# Design review of a minibinder against a bacterial cell surface protein

The binder covered an exposed strand edge, a neighbouring patch of hydrophobic and charged side chains, and part of the N-terminal helix of its target, a cell surface protein from the Terrabacteria group. All structures and outcomes described here were computed, and none came from a binding measurement.

Target sequence: MKRINYRLAVECFFLAAAPSVAACSSGGVTAADPGSLPVAEKHGSFAVDVEKPAATVGDADYVFVGKVESKVGTTYKDPVAIETENGTKEIADPYTDYKIKVLRNIKGELVSDRAIPVQKSGGVDKEQKYVVLYEDDVLPEVGSTYVFLAYAQEDGSLLVSGPNSSLEIEAGTEMELGKSKVVQAYGEAMKSQEKTDRTRFRSNFDAS

Starting binder, 80 residues: MRRKKMFKLEVEVYDDDGLLEKEEEESDDDPDFTLAVLQLLKLEDVADEYDDEDITIYFTIYDLDDDDKEVIEEYITIKR

Folding the sequences together gives this model.
Amino acid sequence: MKRINYRLAVECFFLAAAPSVAACSSGGVTAADPGSLPVAEKHGSFAVDVEKPAATVGDADYVFVGKVESKVGTTYKDPVAIETENGTKEIADPYTDYKIKVLRNIKGELVSDRAIPVQKSGGVDKEQKYVVLYEDDVLPEVGSTYVFLAYAQEDGSLLVSGPNSSLEIEAGTEMELGKSKVVQAYGEAMKSQEKTDRTRFRSNFDAS
Amino acid sequence: MRRKKMFKLEVEVYDDDGLLEKEEEESDDDPDFTLAVLQLLKLEDVADEYDDEDITIYFTIYDLDDDDKEVIEEYITIKR
């Protein structure tokens, strides 16, 4: 990794090009109640129009209706080591790990005979001071049902990330799914999708 | 290219009353990586310093080798 020298940090900040990543991996940290923490909301530019279903479906690798069965924990990916006056500290973005039962596939085909692991960008930060989210994003709730837009990562894991990637619906049965306006709208968006030209990977849970 | 591209990084922190902090730095690193690191670092620092008010942190990166053209503008809001 390149050496980085940032003088923008306040008193305890040092930039170094040589991160100490291997010494500080951690996962499965028990998170504080997210509802009691302030929200740090990230506002930025996105490569696709996140308000246009045809664009978001086109960019996604998988689109499915899923019921959240459990929240497993939080993973902190790609930590960056920084030097402080109190020693080396690691910082990283949070990702919330879920088990989700697929009720219906809209784009692609994920297994539906068991709950599958799905990772959501955002969650309780490592210091447990904030919930970190993109603007207009949500942390899925256990027991609730959503239309999820997901990416297969290089290692075959599924990532749900960004605005409009977890759209809550009030359906739990096949009949109710057939009547959901969100499900219908995203089924139509699949037909008119605007695919992006990027390297795509395959989920470990692809049934096709 | 033999030459490293140079970028200017600006970080501004606001509360409801106005500007609290402004910092600038130059870097030859990839601007997307630089942004990711700055967001993490400033979010942590702001949490400790302004723990009782709503804050907005703006991140702007300019390409110094292209007439100071703005290449990144993002912000984080913290609502208490």

In the starting model, the binder's fourth strand paired with target V39, E41 and H43. Its first helix lay across target Y6, V80, I91 and Y130.

## The middle of the helix and its neighbours

Trial 1 introduced L40K, which outperformed the starting design in silico by a large margin. The leucine had rested against target I91, A92 and D93. Lysine kept those contacts, reached target V80 and formed a salt bridge with D93, although binder L41 lost target I82 and I91 as the binder resettled. Lysine probably suited this spot because its hydrocarbon stem could cover nonpolar surface while its tip met the acid. K40 was carried forward.

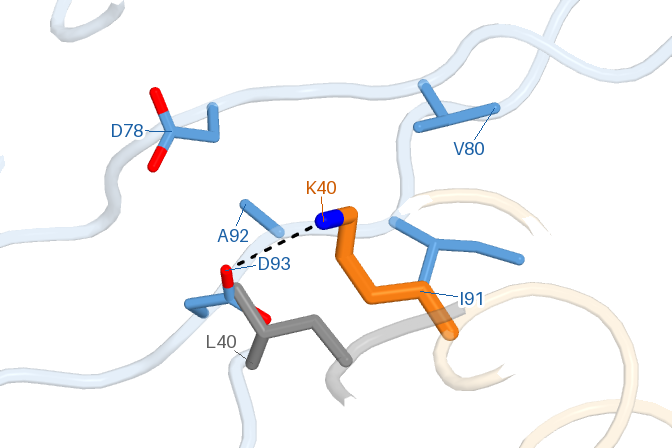
L40K near target D78, V80, I91, A92 and D93, with the old side chain gray, the new one orange and target residues blue. These views use one predicted model apiece and draw its polar contacts as dashes; the discussion ignores those that don't recur across predictions.

Trial 2, L43Y, was disfavored by the calculation relative to the best design so far. Like leucine, tyrosine lay against target A40 and Y130, and it added contact with V132 and a hydrogen bond to D125. However, the binder moved, and its E44 lost target I91 and K129. Accommodating the larger ring may have cost more than the new contacts returned.

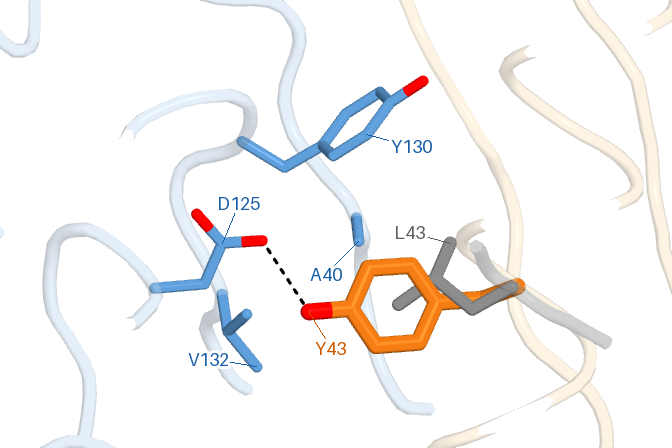
L43Y near target A40, D125, Y130 and V132, with the old binder laid onto the new pose.

Trial 3 combined K40Q, L43R and E74R and underperformed severely in silico. Glutamine hydrogen-bonded to the backbone of target A92 but gave up V80 and the D93 salt bridge. Binder R43 gained a hydrogen bond to target Y130, while R74, on the binder's fourth strand, only grazed target G44, where glutamate had rested. The missing salt bridge was a plausible cause, though the three effects could not be separated.

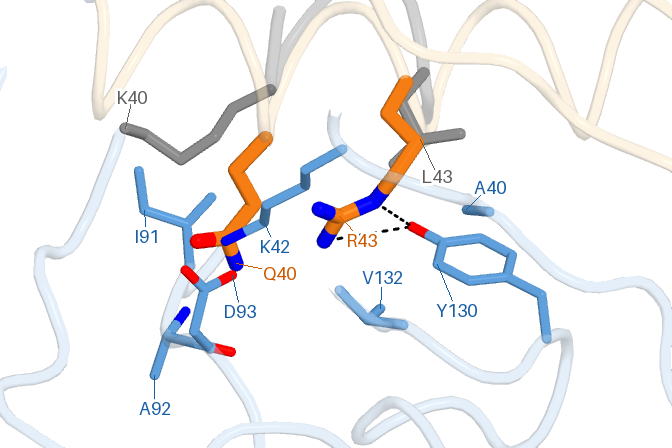
K40Q and L43R among target A40, I91, A92, D93 and Y130.

In trial 4, D48E made little difference to the calculation. The aspartate, farther along the helix, had formed a salt bridge with target K129, whereas the longer glutamate found no lasting partner. That bridge therefore seemed to contribute little. D48 stayed.

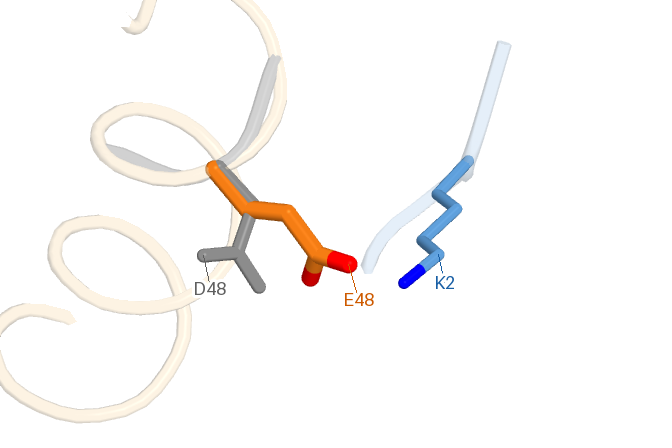
D48E with target K2, the old binder overlaid on the new pose.

Trial 5 brought V37W, K40Y and R80I, a set the calculation strongly disfavored. Tryptophan met target I82 instead of V80, and tyrosine lay against target I82, K89 and I91, leaving D93 behind. At the binder's C-terminus, isoleucine scarcely reached target P38. Two bulky rings may have displaced the helix, and the salt bridge was again lost, but no single substitution could be blamed.

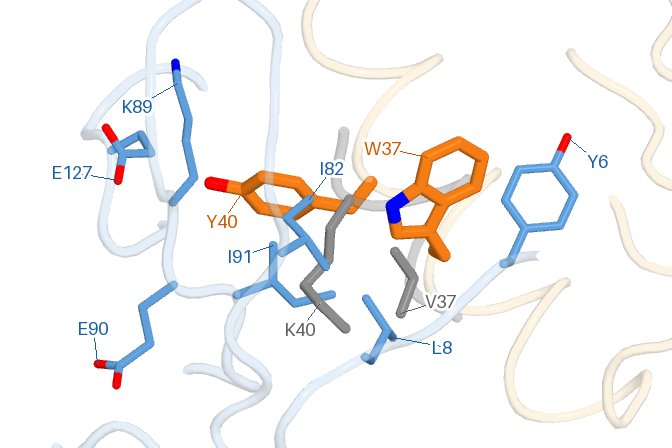
K40Y and V37W among target Y6, I82, K89 and I91.

## Around helix position 44 and the terminal strand

With E44P, trial 6 came out level in silico with the best design so far, still the K40 variant. Glutamate had touched target I91 and formed salt bridges with K89 and K129, but it also sat near the like charge of target E127. Proline kept only the I91 contact. Relief of repulsion may have offset the lost bridges and proline's usual cost in a helix. It was not adopted.

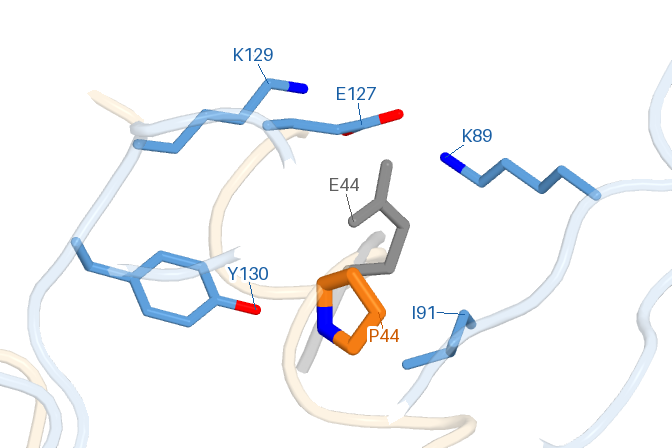
E44P beside target K89, I91, E127 and K129.

Trial 7 made V37D, E44A and E73P, which together were neither favored nor disfavored by the calculation. Aspartate loosened the contact with target V80, alanine retained only target I91, and binder position 73 remained without a steady partner. Binder K40 gained a hydrogen bond to the backbone of target D78, so gains and losses may have cancelled. None of the three was kept.

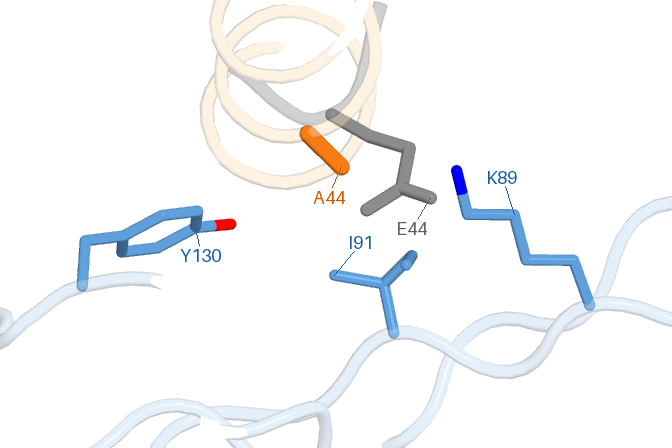
E44A near target K89, I91 and Y130, with the old binder superimposed on the new pose.

R80Y, in trial 8, left computed performance about where it was. Tyrosine leaned on target P38 as arginine had, suggesting that this contact did not need a positive charge. Arginine remained.

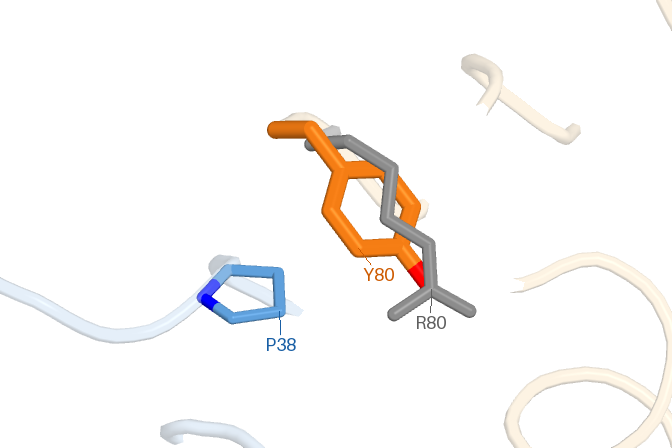
R80Y next to target P38.

Trial 9 joined E44Q, A47L and T77S and roughly matched the best design so far in silico, without replacing it. Glutamine kept target I91 but lost the salt bridges, and leucine took over alanine's contact with target Y130. Serine preserved the main-chain hydrogen bond to target E41, as expected of a bond that uses no side-chain atoms.

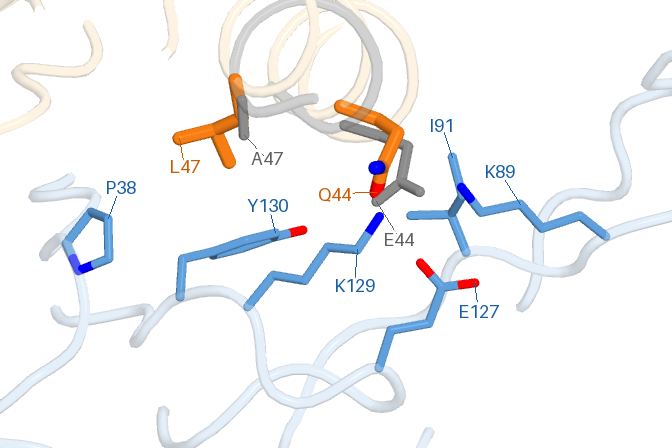
E44Q and A47L with target K89, I91, K129 and Y130.

The calculation disfavored E44I in trial 10. Isoleucine touched target I91 and lost both salt bridges, but so had proline, alanine and glutamine in designs that held level. The contacts thus did not explain the decline, although a bulky β-branched side chain may have fitted this helix position poorly.

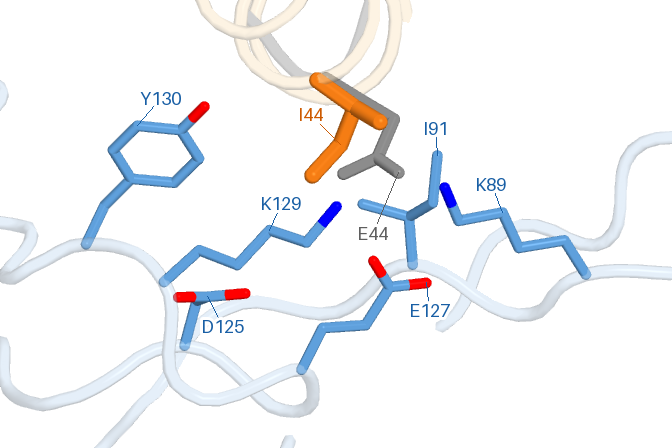
E44I among target K89, I91, E127 and K129.

Trial 11, R80W, performed about as well in silico as the best design so far. The large indole found only target P38, the partner arginine already had. New hydrogen bonds elsewhere, from binder K40 to the target D78 backbone and from binder E44 to target Y130, brought no evident benefit, and tryptophan was not kept.

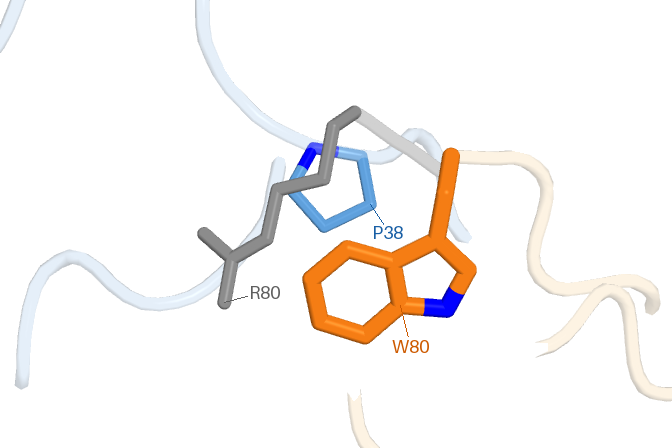
R80W beside target P38.

Trial 12 combined E44A, A47V and E73D and outperformed the best design so far in silico. Alanine kept target I91, giving up the salt bridges but removing the charge near target E127. Valine offered target Y130 a larger nonpolar side chain, and D73 just brushed target S45. As the binder shifted, its L41 gained target I4 and I82. Closer hydrophobic fit was a possible explanation, but no substitution was tested alone, and E44A had also appeared in a neutral combination. All three were carried forward.

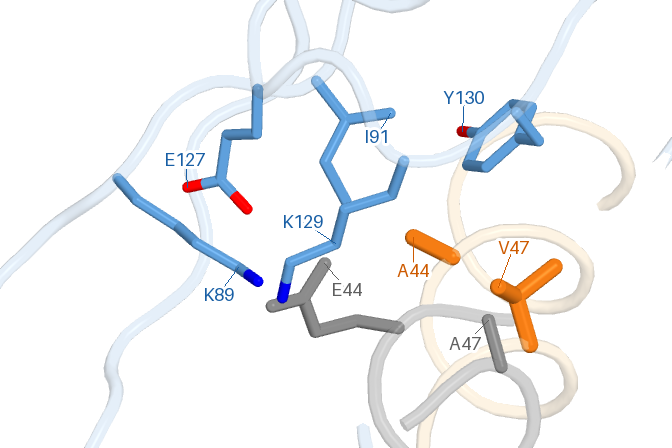
E44A and A47V against target K89, I91, E127, K129 and Y130.

## The helix face and the rim of the interface

In trial 13, K40A underperformed the updated design in silico. Lysine had contacted target V80, I91 and A92, hydrogen-bonded to the D78 backbone and paired with D93. Alanine reached only I91, and binder V37 and L41 also slipped off target V80. This single substitution supported the inference that position 40 benefited from length and positive charge. K40 stayed.

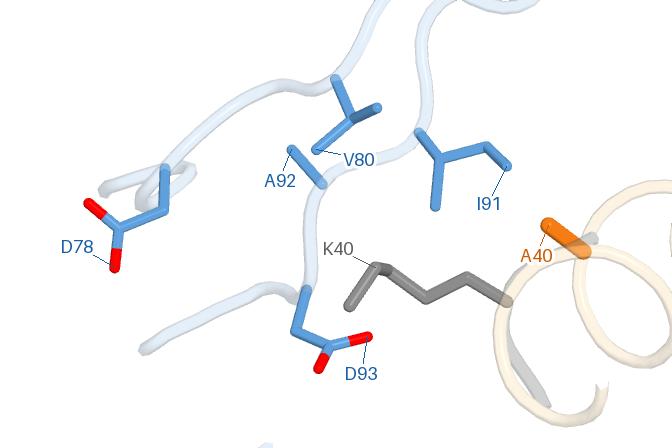
K40A near target D78, V80, I91, A92 and D93.

Trial 14 made R80Y on the newer background, and the calculation again showed no preference. Either side chain rested on target P38. A salt bridge appeared between binder D48 and target K89 without apparent advantage, and arginine was retained.

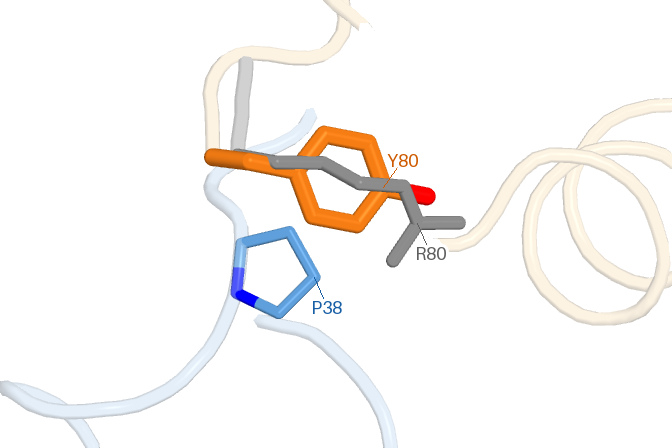
R80Y alongside target P38.

D29E, in trial 15, was essentially neutral in silico. In the loop before the helix, aspartate had no regular partner, and glutamate only skimmed target V10. Binder F33 and V37 gained target F13 while binder L41 lost target I4, perhaps an even trade. The substitution was not adopted.

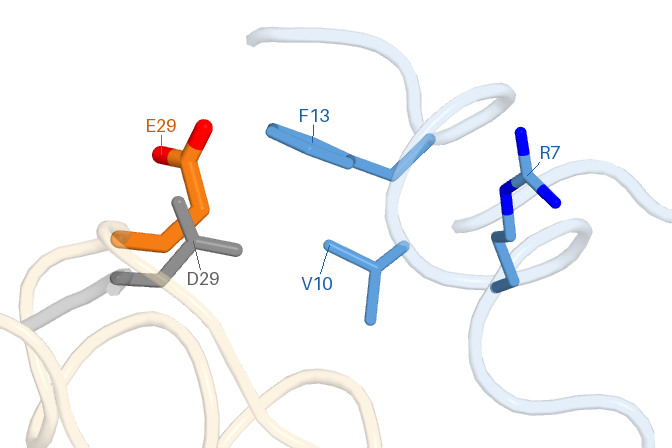
D29E with target R7, V10 and F13.

Trial 16 introduced D45Q, which neither outperformed nor underperformed the best design so far in silico. This helix aspartate had lain against target I4. Glutamine made only glancing contact there, and binder L41 lost I4 too, suggesting that this edge of the site mattered little. D45 stayed.

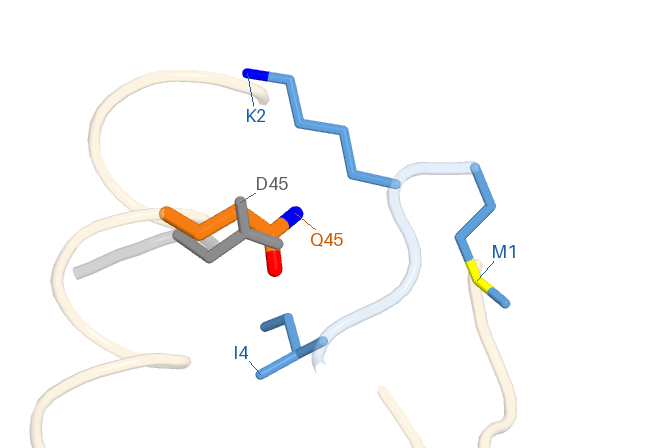
D45Q near target M1, K2 and I4.

## The interface as a whole

The best design overall came from trial 12 and carried L40K, E44A, A47V and E73D. It far outperformed the starting design in silico, and its interface was predicted with confidence.

Final binder: MRRKKMFKLEVEVYDDDGLLEKEEEESDDDPDFTLAVLQKLKLADVVDEYDDEDITIYFTIYDLDDDDKEVIDEYITIKR

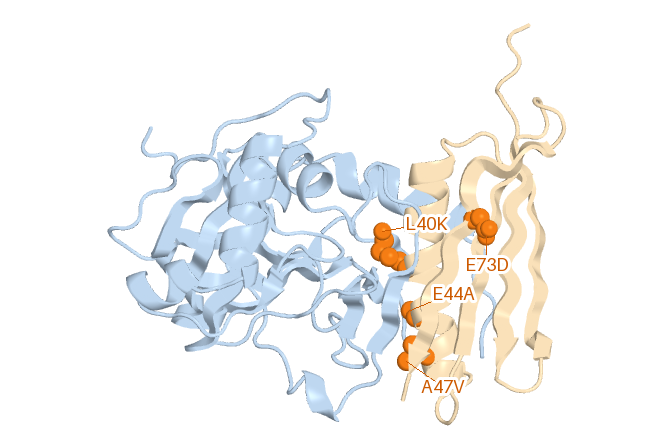
The final complex, with the target pale blue, the binder pale orange and side chains that differ from the start as orange spheres.

The predictions favored a helix laid across the target's hydrophobic patches, beside a strand whose residues 75, 77 and 79 paired with the backbone of target H43, E41 and V39. The clearest preference was for lysine at binder position 40, spanning target V80 and I91 to reach D93. Around it, aliphatic binder residues carried the nonpolar interface: V37, L38 and L41 covered the patch formed by target Y6, V80 and I82, and L43 met target A40 and Y130. A small alanine at binder position 44 and valine at 47 were favored as a set with D73.

The calculation was largely indifferent to the substitutions tried singly at binder positions 29, 45, 48 and 80. It argued against shortening K40, against tyrosine at 43 or isoleucine at 44, and most strongly against combinations that replaced K40 while placing bulky or charged side chains at neighbouring hydrophobic positions.